Mutating a minibinder against a winged helix-turn-helix protein

The target is a winged helix-turn-helix protein from Chishuiella changwenlii, or possibly one domain of it.

Target sequence: MHFTATFKEKAIQEMCLRAGYPNVSAYASKIGAKEFARKREKFYEEFYTEENEKYKISNSSETVIKYKDLPEKLELIFQYLTENPESRIYKVEDLFSFSRSYLNIISKLGYIKNNGTKYNPLFTVNRNNKSTSEIIAEVRNYAKINQRRNRLNEAKRIDNGE

Starting binder: MKFLEELEKEILEFIIKNAKNKEEAERIIRFFEKRNERYKDDPDELFFQYILMMMVLMDKFLGR

Folding the sequences together gives this model.
């Protein structure tokens, strides 16, 4: 079945023809193939990032939708930090596409600890003999409690006559 | 440019026709309109945005 490739080529080709280019390859050559590819990649990333944000808002939980492979990522993160304890935390975020907020909760719960500084880190991992599923459940519960606490603190500030 | 206005309408119609529901259509349209506003004074870049938009929509709605 070839309908998707043929149909996509026709639709994009029609747009290119209306602008004076015989096809998308001719248009991409005018822009520069490297620049075209770079901008296309960034555009796709931005488009799907906005879709993922919709799911976050819709569900209130990143774990349910964004991180359906969260158990595998968490295992890899623990292994990575055990093997690379001097790594900066932003590198963990980038390598595993993992939320900084979840990393902070995991640290607050004691499963990772930075015994160094922000810029010269020294991480240790202590799973406390818990399964990844148990750790994830604790992280989700902590996030719910933290949200409730933040709402209470905001209410107290308003009541203090601000 | 009049043909860019026609393309914009065609892309909007494609989104409305193929989105699974109203919420998906509105989200994609807001993404599209935000980028169009960003490049409104650069017709060449705006056309490029239209090409990229159609490419991602075709991949999303019709698959690869």
């Amino acid at each position: 079945m070839h309908f998707t490739a043929t149909f996509k080529e026709k639709a994009i080709q029609e747009m290119c023809l209306r602008a004076g280019y015989p096809n998308v390859s001719a248009y991409a050559s005018k822009i520069g193939a490297k620049e075209f590819a770079r901008k296309r990649e960034k555009f796709y990333e931005e488009f799907y990032t906005e879709e993922n944000e919709k799911y976050k808002i819709s569900n209130s939980s990143e774990t349910v939708i964004k991180y359906k492979d969260l158990p595998e990522k968490l295992e890899l993160i623990f292994q990575y930090l055990t093997e690379n304890p001097e790594s900066r935390i932003y590198k963990v975020e980038d390598l595993f596409s993992f939320s900084r907020s979840y990393l902070n909760i995991i640290s607050k719960l004691g499963y990772i600890k930075n015994n160094g500084t922000k810029y010269n880190p020294l991480f240790t991992v202590n799973r406390n003999n818990k399964s990844t599923s148990e750790i994830i459940a604790e992280v989700r519960n902590y996030a719910k409690i933290n949200q409730r606490r933040n709402r209470l603190n905001e209410a107290k500030r308003i009541d203090n006559g601000e | 440019m009049k043909f860019l206005e026609e393309l914009e309408k065609e892309i909007l119609e494609f989104i409305i026709k193929n989105a699974k529901n109203k919420e998906e259509a509105e989200r994609i349209i807001r993404f599209f309109e935000k980028r169009n506003e960003r490049y409104k004074d650069d017709p060449d870049e705006l056309f490029f945005q239209y090409i990229l938009m159609m490419m991602v929509l075709m991949d999303k709605f019709l698959g690869r």

All structures and mutation effects here are inferred from computed models, not measured.

1. Asp44→Leu with Met54→Phe, made on the starting binder, probably impairs binding severely. In the parent, both sit in helix 3, where Asp44 only grazes target Tyr27 and Met54 lies against target Ile12 and Met15. A rigid ring may not fit where flexible methionine does, but the design cannot be placed reliably on the target, so that remains a guess.

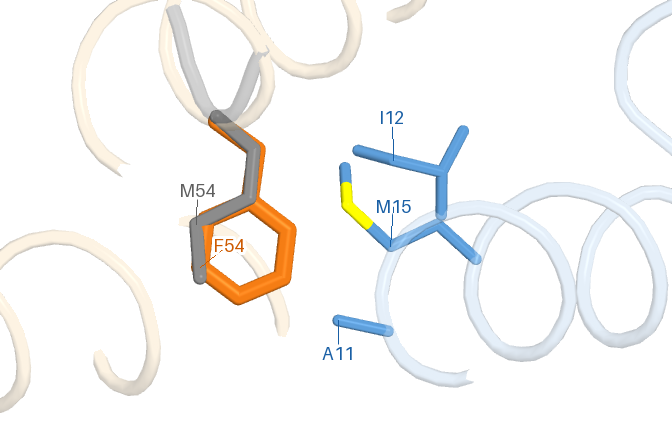
Met54→Phe overlaid on the parent's pose near target Ala11, Ile12 and Met15, with the old side chain gray, the new one orange and target residues blue. Throughout, dashed lines are the polar contacts of just the one model drawn; the discussion ignores those that don't recur across predictions.

2. For Leu7→Glu with Val56→Ala, the affinity forecast is a steep decline from the starting binder. Leu7, in helix 1, normally rests against target Met15 and Arg18, while Val56, in helix 3, nestles among target Phe43, Tyr44, Phe47 and Tyr48. No dependable binding mode emerges. Charging one hydrophobic contact and shrinking another could each be costly.

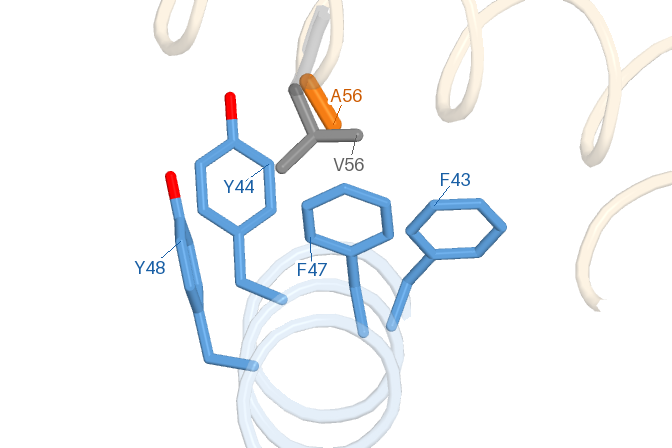
Val56→Ala overlaid on the parent's pose, with target Phe43, Tyr44, Phe47 and Tyr48.

3. The predicted outcome of Phe31→Met is an essentially unchanged complex. In helix 2, the ring spans target Phe43, Glu46, Phe47 and Glu50, whereas methionine keeps only Phe47 and Glu50. The binder repositions, bringing its Leu57 against target Phe47, which may compensate. The starting binder remains the current lead.

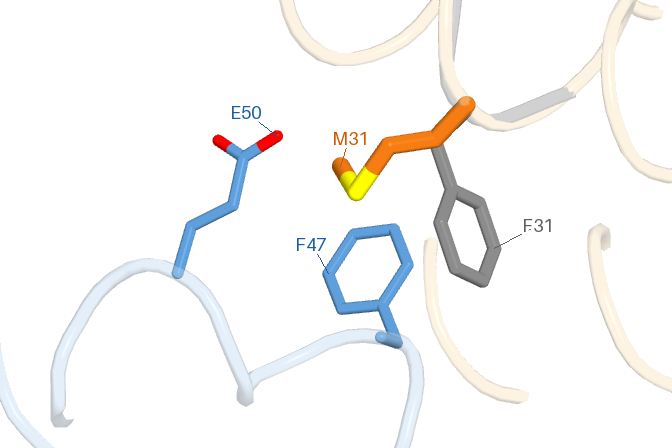
Phe31→Met, with the old binder laid onto the new pose beside target Phe47 and Glu50.

4. If Leu7→Glu and Glu45→Trp are applied, binding is expected to drop sharply. The mutations remove leucine's contact with target Met15 and Arg18, and a salt bridge from helix 3 to target Lys39. Again the model finds no convincing arrangement. Leu7→Glu is common to this design and design 2, which suggests, without proving it, that position 7 needs to stay hydrophobic.

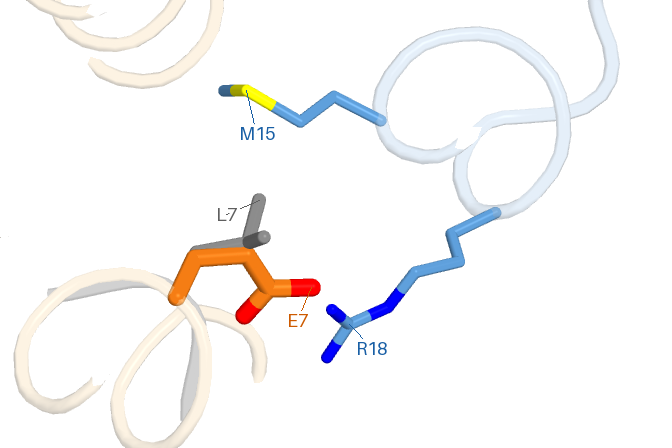
Leu7→Glu overlaid on the parent's pose, with target Met15 and Arg18.

5. With Glu10→Leu and Val56→Phe, affinity will probably decrease. Leucine cannot make the salt bridge from helix 1 to target Arg18 and finds no lasting partner. Phe56 meets the same aromatic cluster as valine, but the binder moves and the backbone hydrogen bond with target Tyr44 disappears. The lost charge pair, an oversized ring or both could be responsible.

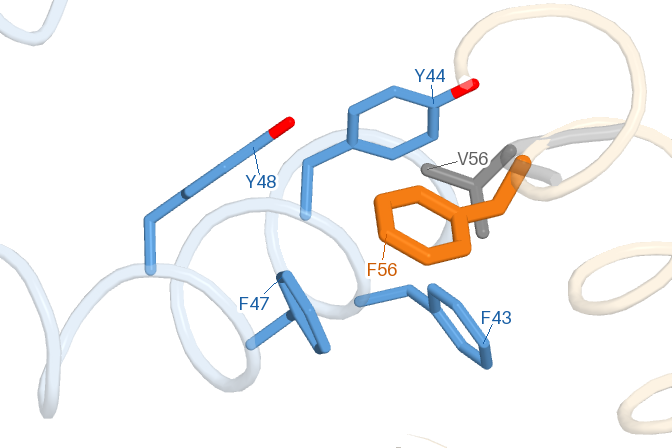
Val56→Phe, with the old binder laid onto the new pose among target Phe43, Tyr44, Phe47 and Tyr48.

6. Should Phe48→Leu and Val56→Leu be adopted, the target is predicted to be held more tightly. Leu48, in helix 3, gives up target Ile31, keeps Tyr27, Phe36 and Lys39, and adds a backbone hydrogen bond with Tyr27. Leu56 lets go of target Tyr48 but keeps the other aromatics and the Tyr44 hydrogen bond. Binder Ile51 and Leu52 now reach target Phe36, so the pair may seat the helix better. This becomes the current lead.

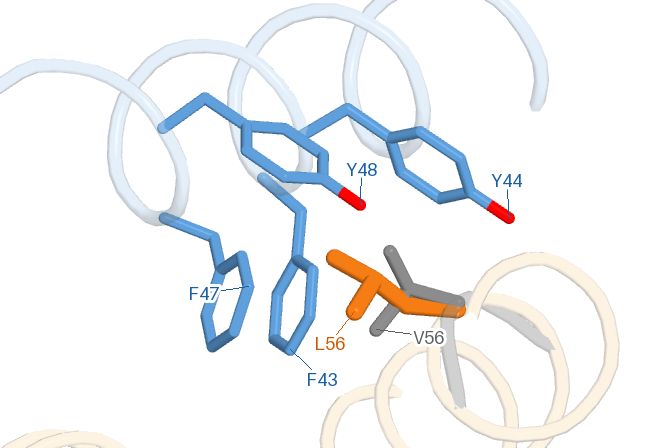
Val56→Leu, with the old binder laid onto the new pose near target Phe43, Tyr44, Phe47 and Tyr48.

7. Phe31→His with Phe47→Tyr probably weakens binding. His31 hydrogen-bonds to target Glu50 but loses Phe43 and Glu46. The binder's Tyr47, in helix 3, stays against target Ala19 and Tyr27 and trades packing with Met15 for a hydrogen bond to its backbone. Binder Ile51 also slips off target Tyr27 and Phe36. The new polar bonds apparently do not repay the lost hydrophobic contact.

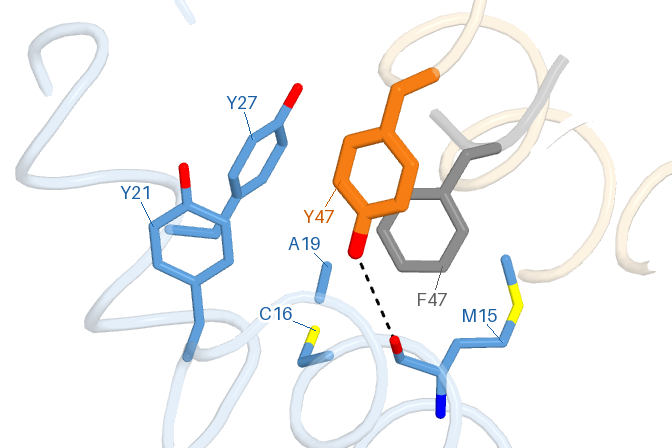
Phe47→Tyr beside target Met15, Cys16, Ala19, Tyr21 and Tyr27.

8. For Arg27→Phe with Met58→Phe, the affinity forecast is an improvement over the current lead. Arg27, in helix 2, has no persistent partner in that lead, whereas phenylalanine lies against target Phe47, Glu50, Glu51 and Lys54. In helix 3, Phe58 keeps methionine's contacts with target Phe7 and Lys8 and adds Ala11 and Ile12. Both rings plausibly bury more surface, and both are carried forward in the new lead.

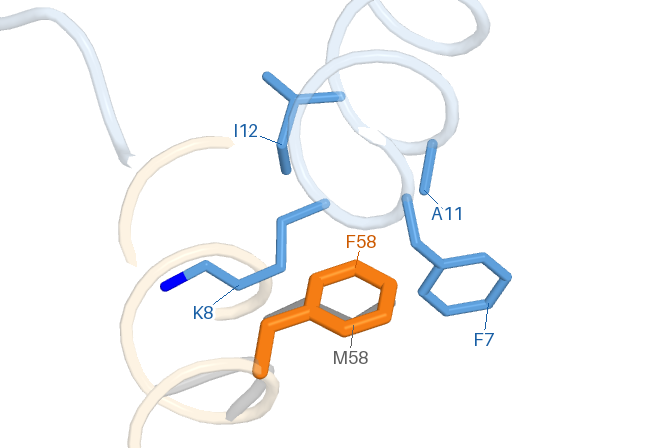
Met58→Phe, with the old binder laid onto the new pose near target Phe7, Lys8, Ala11 and Ile12.

9. The predicted outcome of Glu6→Arg with Met55→Ile is a much less stable complex. Reversing the charge in helix 1 ends a salt bridge with target Arg18. Met55, in helix 3, fits among target Ile12, Phe36 and Arg40, which isoleucine only brushes, and the backbone hydrogen bonds from binder positions 48, 55 and 56 vanish. A shorter, branched side chain may be unable to fill this pocket.

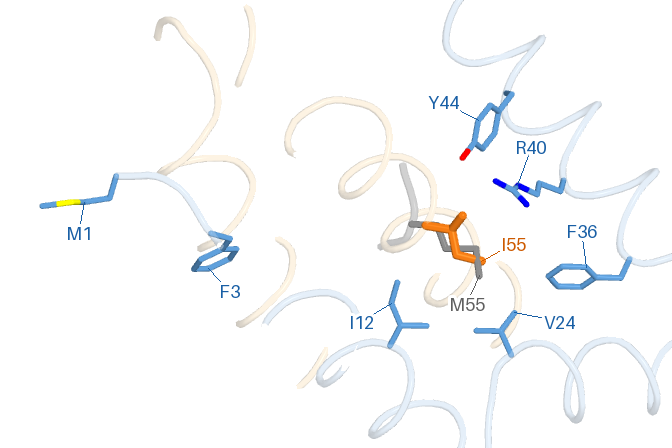
Met55→Ile amid target Met1, Phe3, Ile12, Val24, Phe36, Arg40 and Tyr44.

10. If Glu10→Trp and Lys60→Ile are applied, modelled binding goes down. Trp10 reaches target Met15 but forfeits the Arg18 salt bridge. Ile60, near the end of helix 3, still touches target Phe47 but lacks lysine's bridge to Glu51. Greasier side chains seem a poor exchange for these charge pairs, though the two losses cannot be separated.

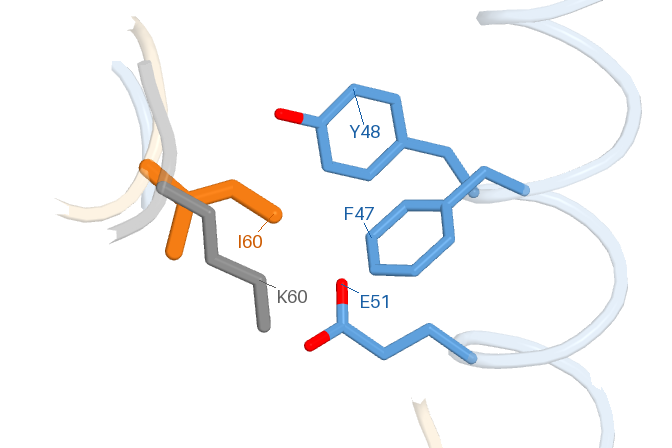
Lys60→Ile beside target Phe47, Tyr48 and Glu51.

11. With Met55→Gln and Phe58→Ser, affinity will probably fall a long way. Gln55 hydrogen-bonds to target Arg40 but abandons Ile12 and Phe36, and Ser58 retains only target Lys8 of the ring's partners. The binder shifts, and its Glu6 and Glu10 both part from target Arg18. Making both positions polar likely strips out a hydrophobic anchor.

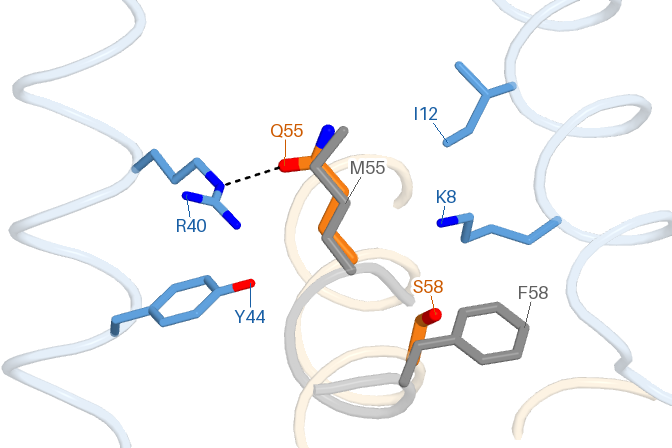
Met55→Gln and Phe58→Ser, with the old binder laid onto the new pose near target Lys8, Ile12, Arg40 and Tyr44.

12. Should Arg35→Lys and Phe58→Ile be adopted, the target is expected to be held about equally tightly. Lys35, in helix 2, reproduces arginine's contact with target Phe43 and its salt bridge to Glu46. Ile58 keeps target Lys8 and Ile12 but loses Phe7 and Ala11. Binder Met54 regains target Ile12, perhaps offsetting that loss. The current lead stays.

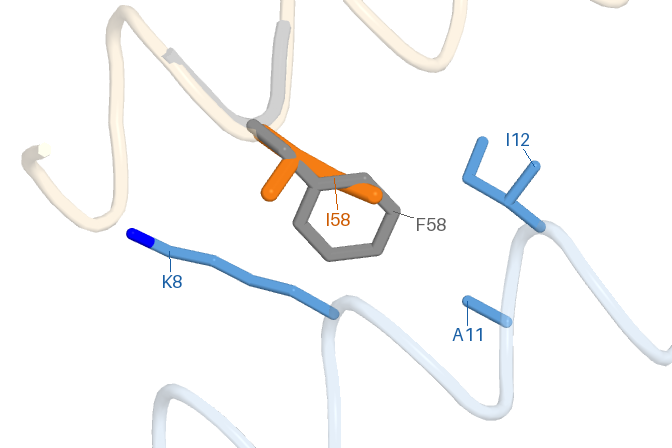
Phe58→Ile, with the old binder laid onto the new pose near target Lys8, Ala11 and Ile12.

13. Glu45→Leu probably makes little difference to binding. The salt bridge to target Lys39 goes, and leucine has no consistent contact in its place. Elsewhere, binder Phe14, Asn18 and Phe58 pick up target Phe3. The bridge looks dispensable, which fits the suspicion that Leu7→Glu drives the result in design 4. The mutation is not kept.

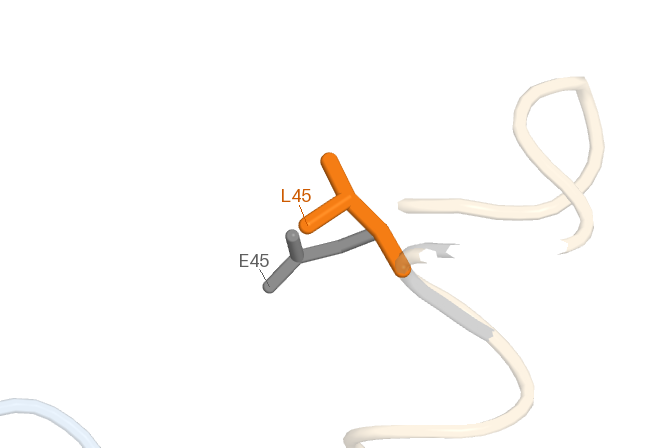
Glu45→Leu, with the old binder laid onto the new pose and no target residue close enough to draw.

14. For Lys60→Tyr, the affinity forecast is a gain over the current lead. Tyrosine keeps target Phe47, adds Tyr48, and both leans against and hydrogen-bonds to Glu51, replacing the salt bridge. It seems to supply aromatic packing while still satisfying the carboxylate, which isoleucine cannot do. Contacts with target Phe3 appear too, but design 13 has those without benefit. This is the new lead.

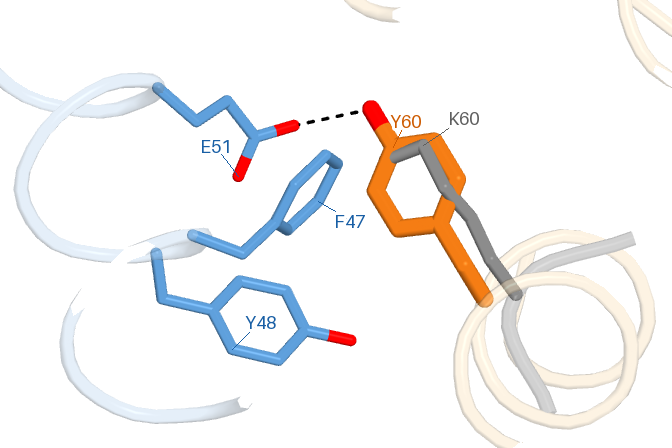
Lys60→Tyr, with the old binder laid onto the new pose beside target Phe47, Tyr48 and Glu51.

15. The predicted outcome of Phe27→Trp with Tyr50→Leu is a complex of much the same stability. Trp27 covers the same target residues as phenylalanine: Phe47, Glu50, Glu51 and Lys54. Position 50, in helix 3, only skims target Met15 with either side chain. The extra bulk at 27 seems to buy nothing, and the lead is unchanged.

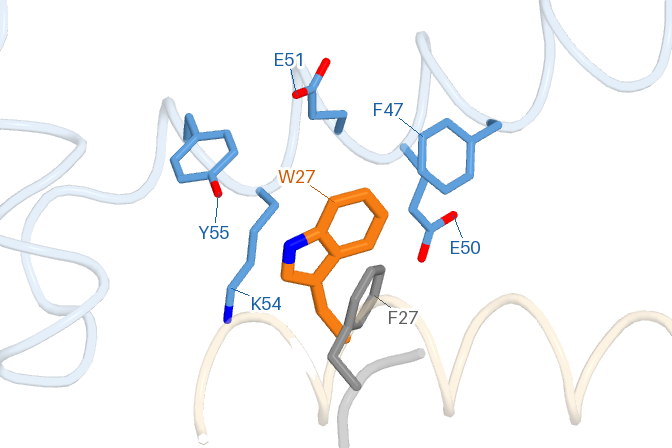
Phe27→Trp against target Phe47, Glu50, Glu51, Lys54 and Tyr55.

16. If Phe31→Ile and Met55→Thr are applied, predicted binding drops steeply. Ile31 loses target Phe43 and Glu46. Thr55 keeps the backbone hydrogen bond with target Tyr44 but no longer fills the space among Ile12, Phe36 and Arg40. Methionine at 31 loses the same contacts harmlessly in design 3, so position 55 is the likelier cause.

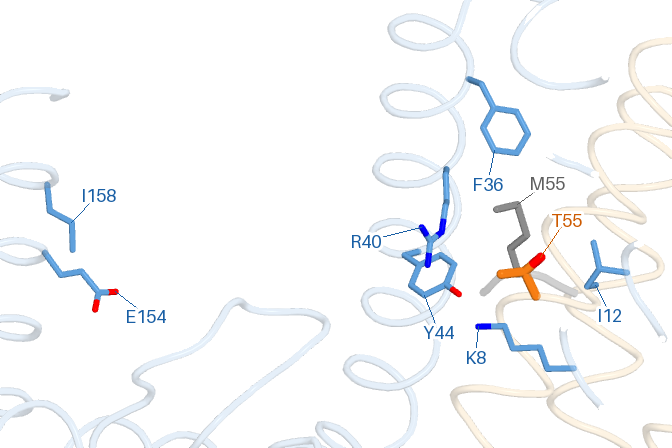
Met55→Thr amid target Lys8, Ile12, Phe36, Arg40, Tyr44, Glu154 and Ile158.

17. With Phe3→Lys and Met55→Gln, affinity will probably decrease greatly. In helix 1, the binder's Phe3 rests on target Arg18 and Ala19, whereas lysine only hydrogen-bonds to the Arg18 backbone. Gln55 touches target Ile12 and hydrogen-bonds to Arg40, yet misses Phe36. As in design 11, an amide looks like a poor stand-in for methionine, although losing the ring may contribute.

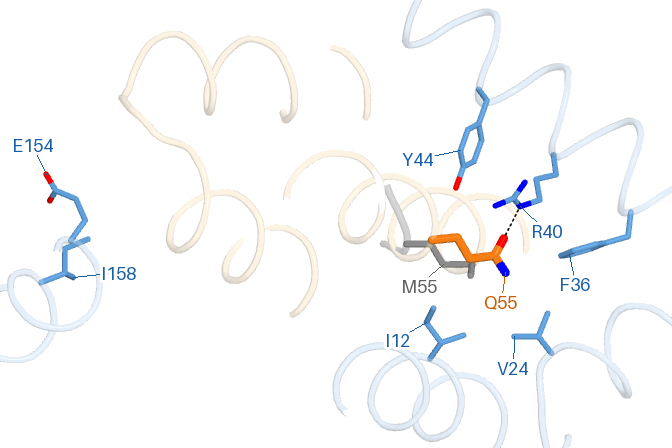
Met55→Gln amid target Ile12, Val24, Phe36, Arg40, Tyr44, Glu154 and Ile158.

18. Should Glu6→Met and Phe58→Ile be adopted, the target is expected to be held more weakly. Met6 merely grazes target Arg18, with no salt bridge. Ile58 keeps target Phe7 and Lys8 and gains Ile12, but loses Phe3 and Ala11. Since isoleucine is tolerated in design 12, the missing acid is the stronger suspect, though the lead has changed since then.

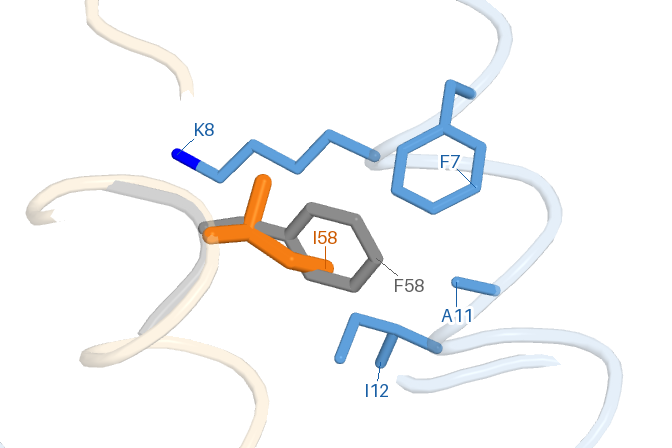
Phe58→Ile, with the old binder laid onto the new pose near target Phe7, Lys8, Ala11 and Ile12.

19. Glu10→Arg with Lys20→Asp probably impairs binding. Arg10 finds a salt bridge with target Glu14 but puts positive charge beside Arg18, glutamate's former partner. Position 20, in a loop, goes from no regular contact to a glancing one with target Ser99. Repulsion from Arg18 is the more plausible explanation.

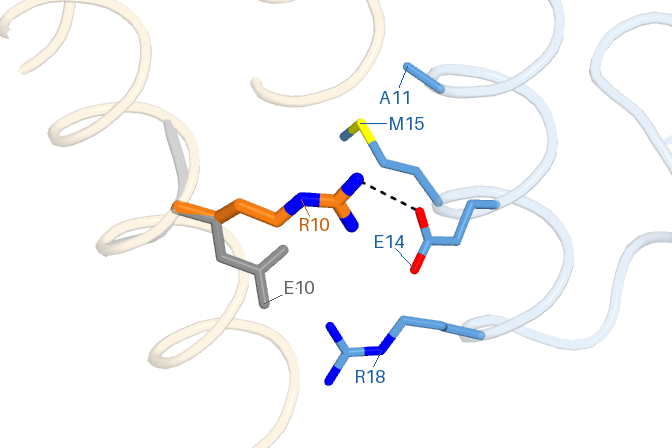
Glu10→Arg, with the old binder laid onto the new pose near target Ala11, Glu14, Met15 and Arg18.

The best design overall is design 14, which carries Arg27→Phe, Phe48→Leu, Val56→Leu, Met58→Phe and Lys60→Tyr. It is predicted to bind far better than the starting binder, with a confidently modelled interface.

Final sequence: MKFLEELEKEILEFIIKNAKNKEEAEFIIRFFEKRNERYKDDPDELFLQYILMMMLLFDYFLGR

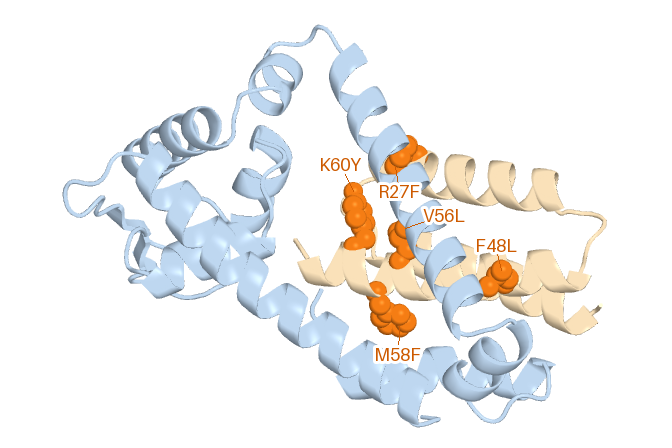
The final complex, with the target pale blue, the binder pale orange and side chains that differ from the start as orange spheres.

For this target, the predictions favor a hydrophobic helix 3 with closely fitted side chains. They favor methionine at binder position 55, among target Ile12, Phe36 and Arg40, as every design with a branched or polar replacement fares far worse. They also favor leucines at 48 and 56 against the target's aromatics, and a sizeable hydrophobe, preferably phenylalanine, at 58. Around target Phe47 and Glu51, they favor an aromatic ring at binder position 27 and tyrosine at 60, the only gain traced to a single mutation.

On helix 1, the models prefer Leu7 against target Met15, with Glu6 and Glu10 both paired to target Arg18. Binder positions 35, 45 and 50 look more forgiving, and 31 accepts methionine. The changes to avoid, mostly inferred from paired mutations, are removing or reversing those helix 1 acids, putting alanine or phenylalanine at 56, and trading hydrophobic packing for polar groups.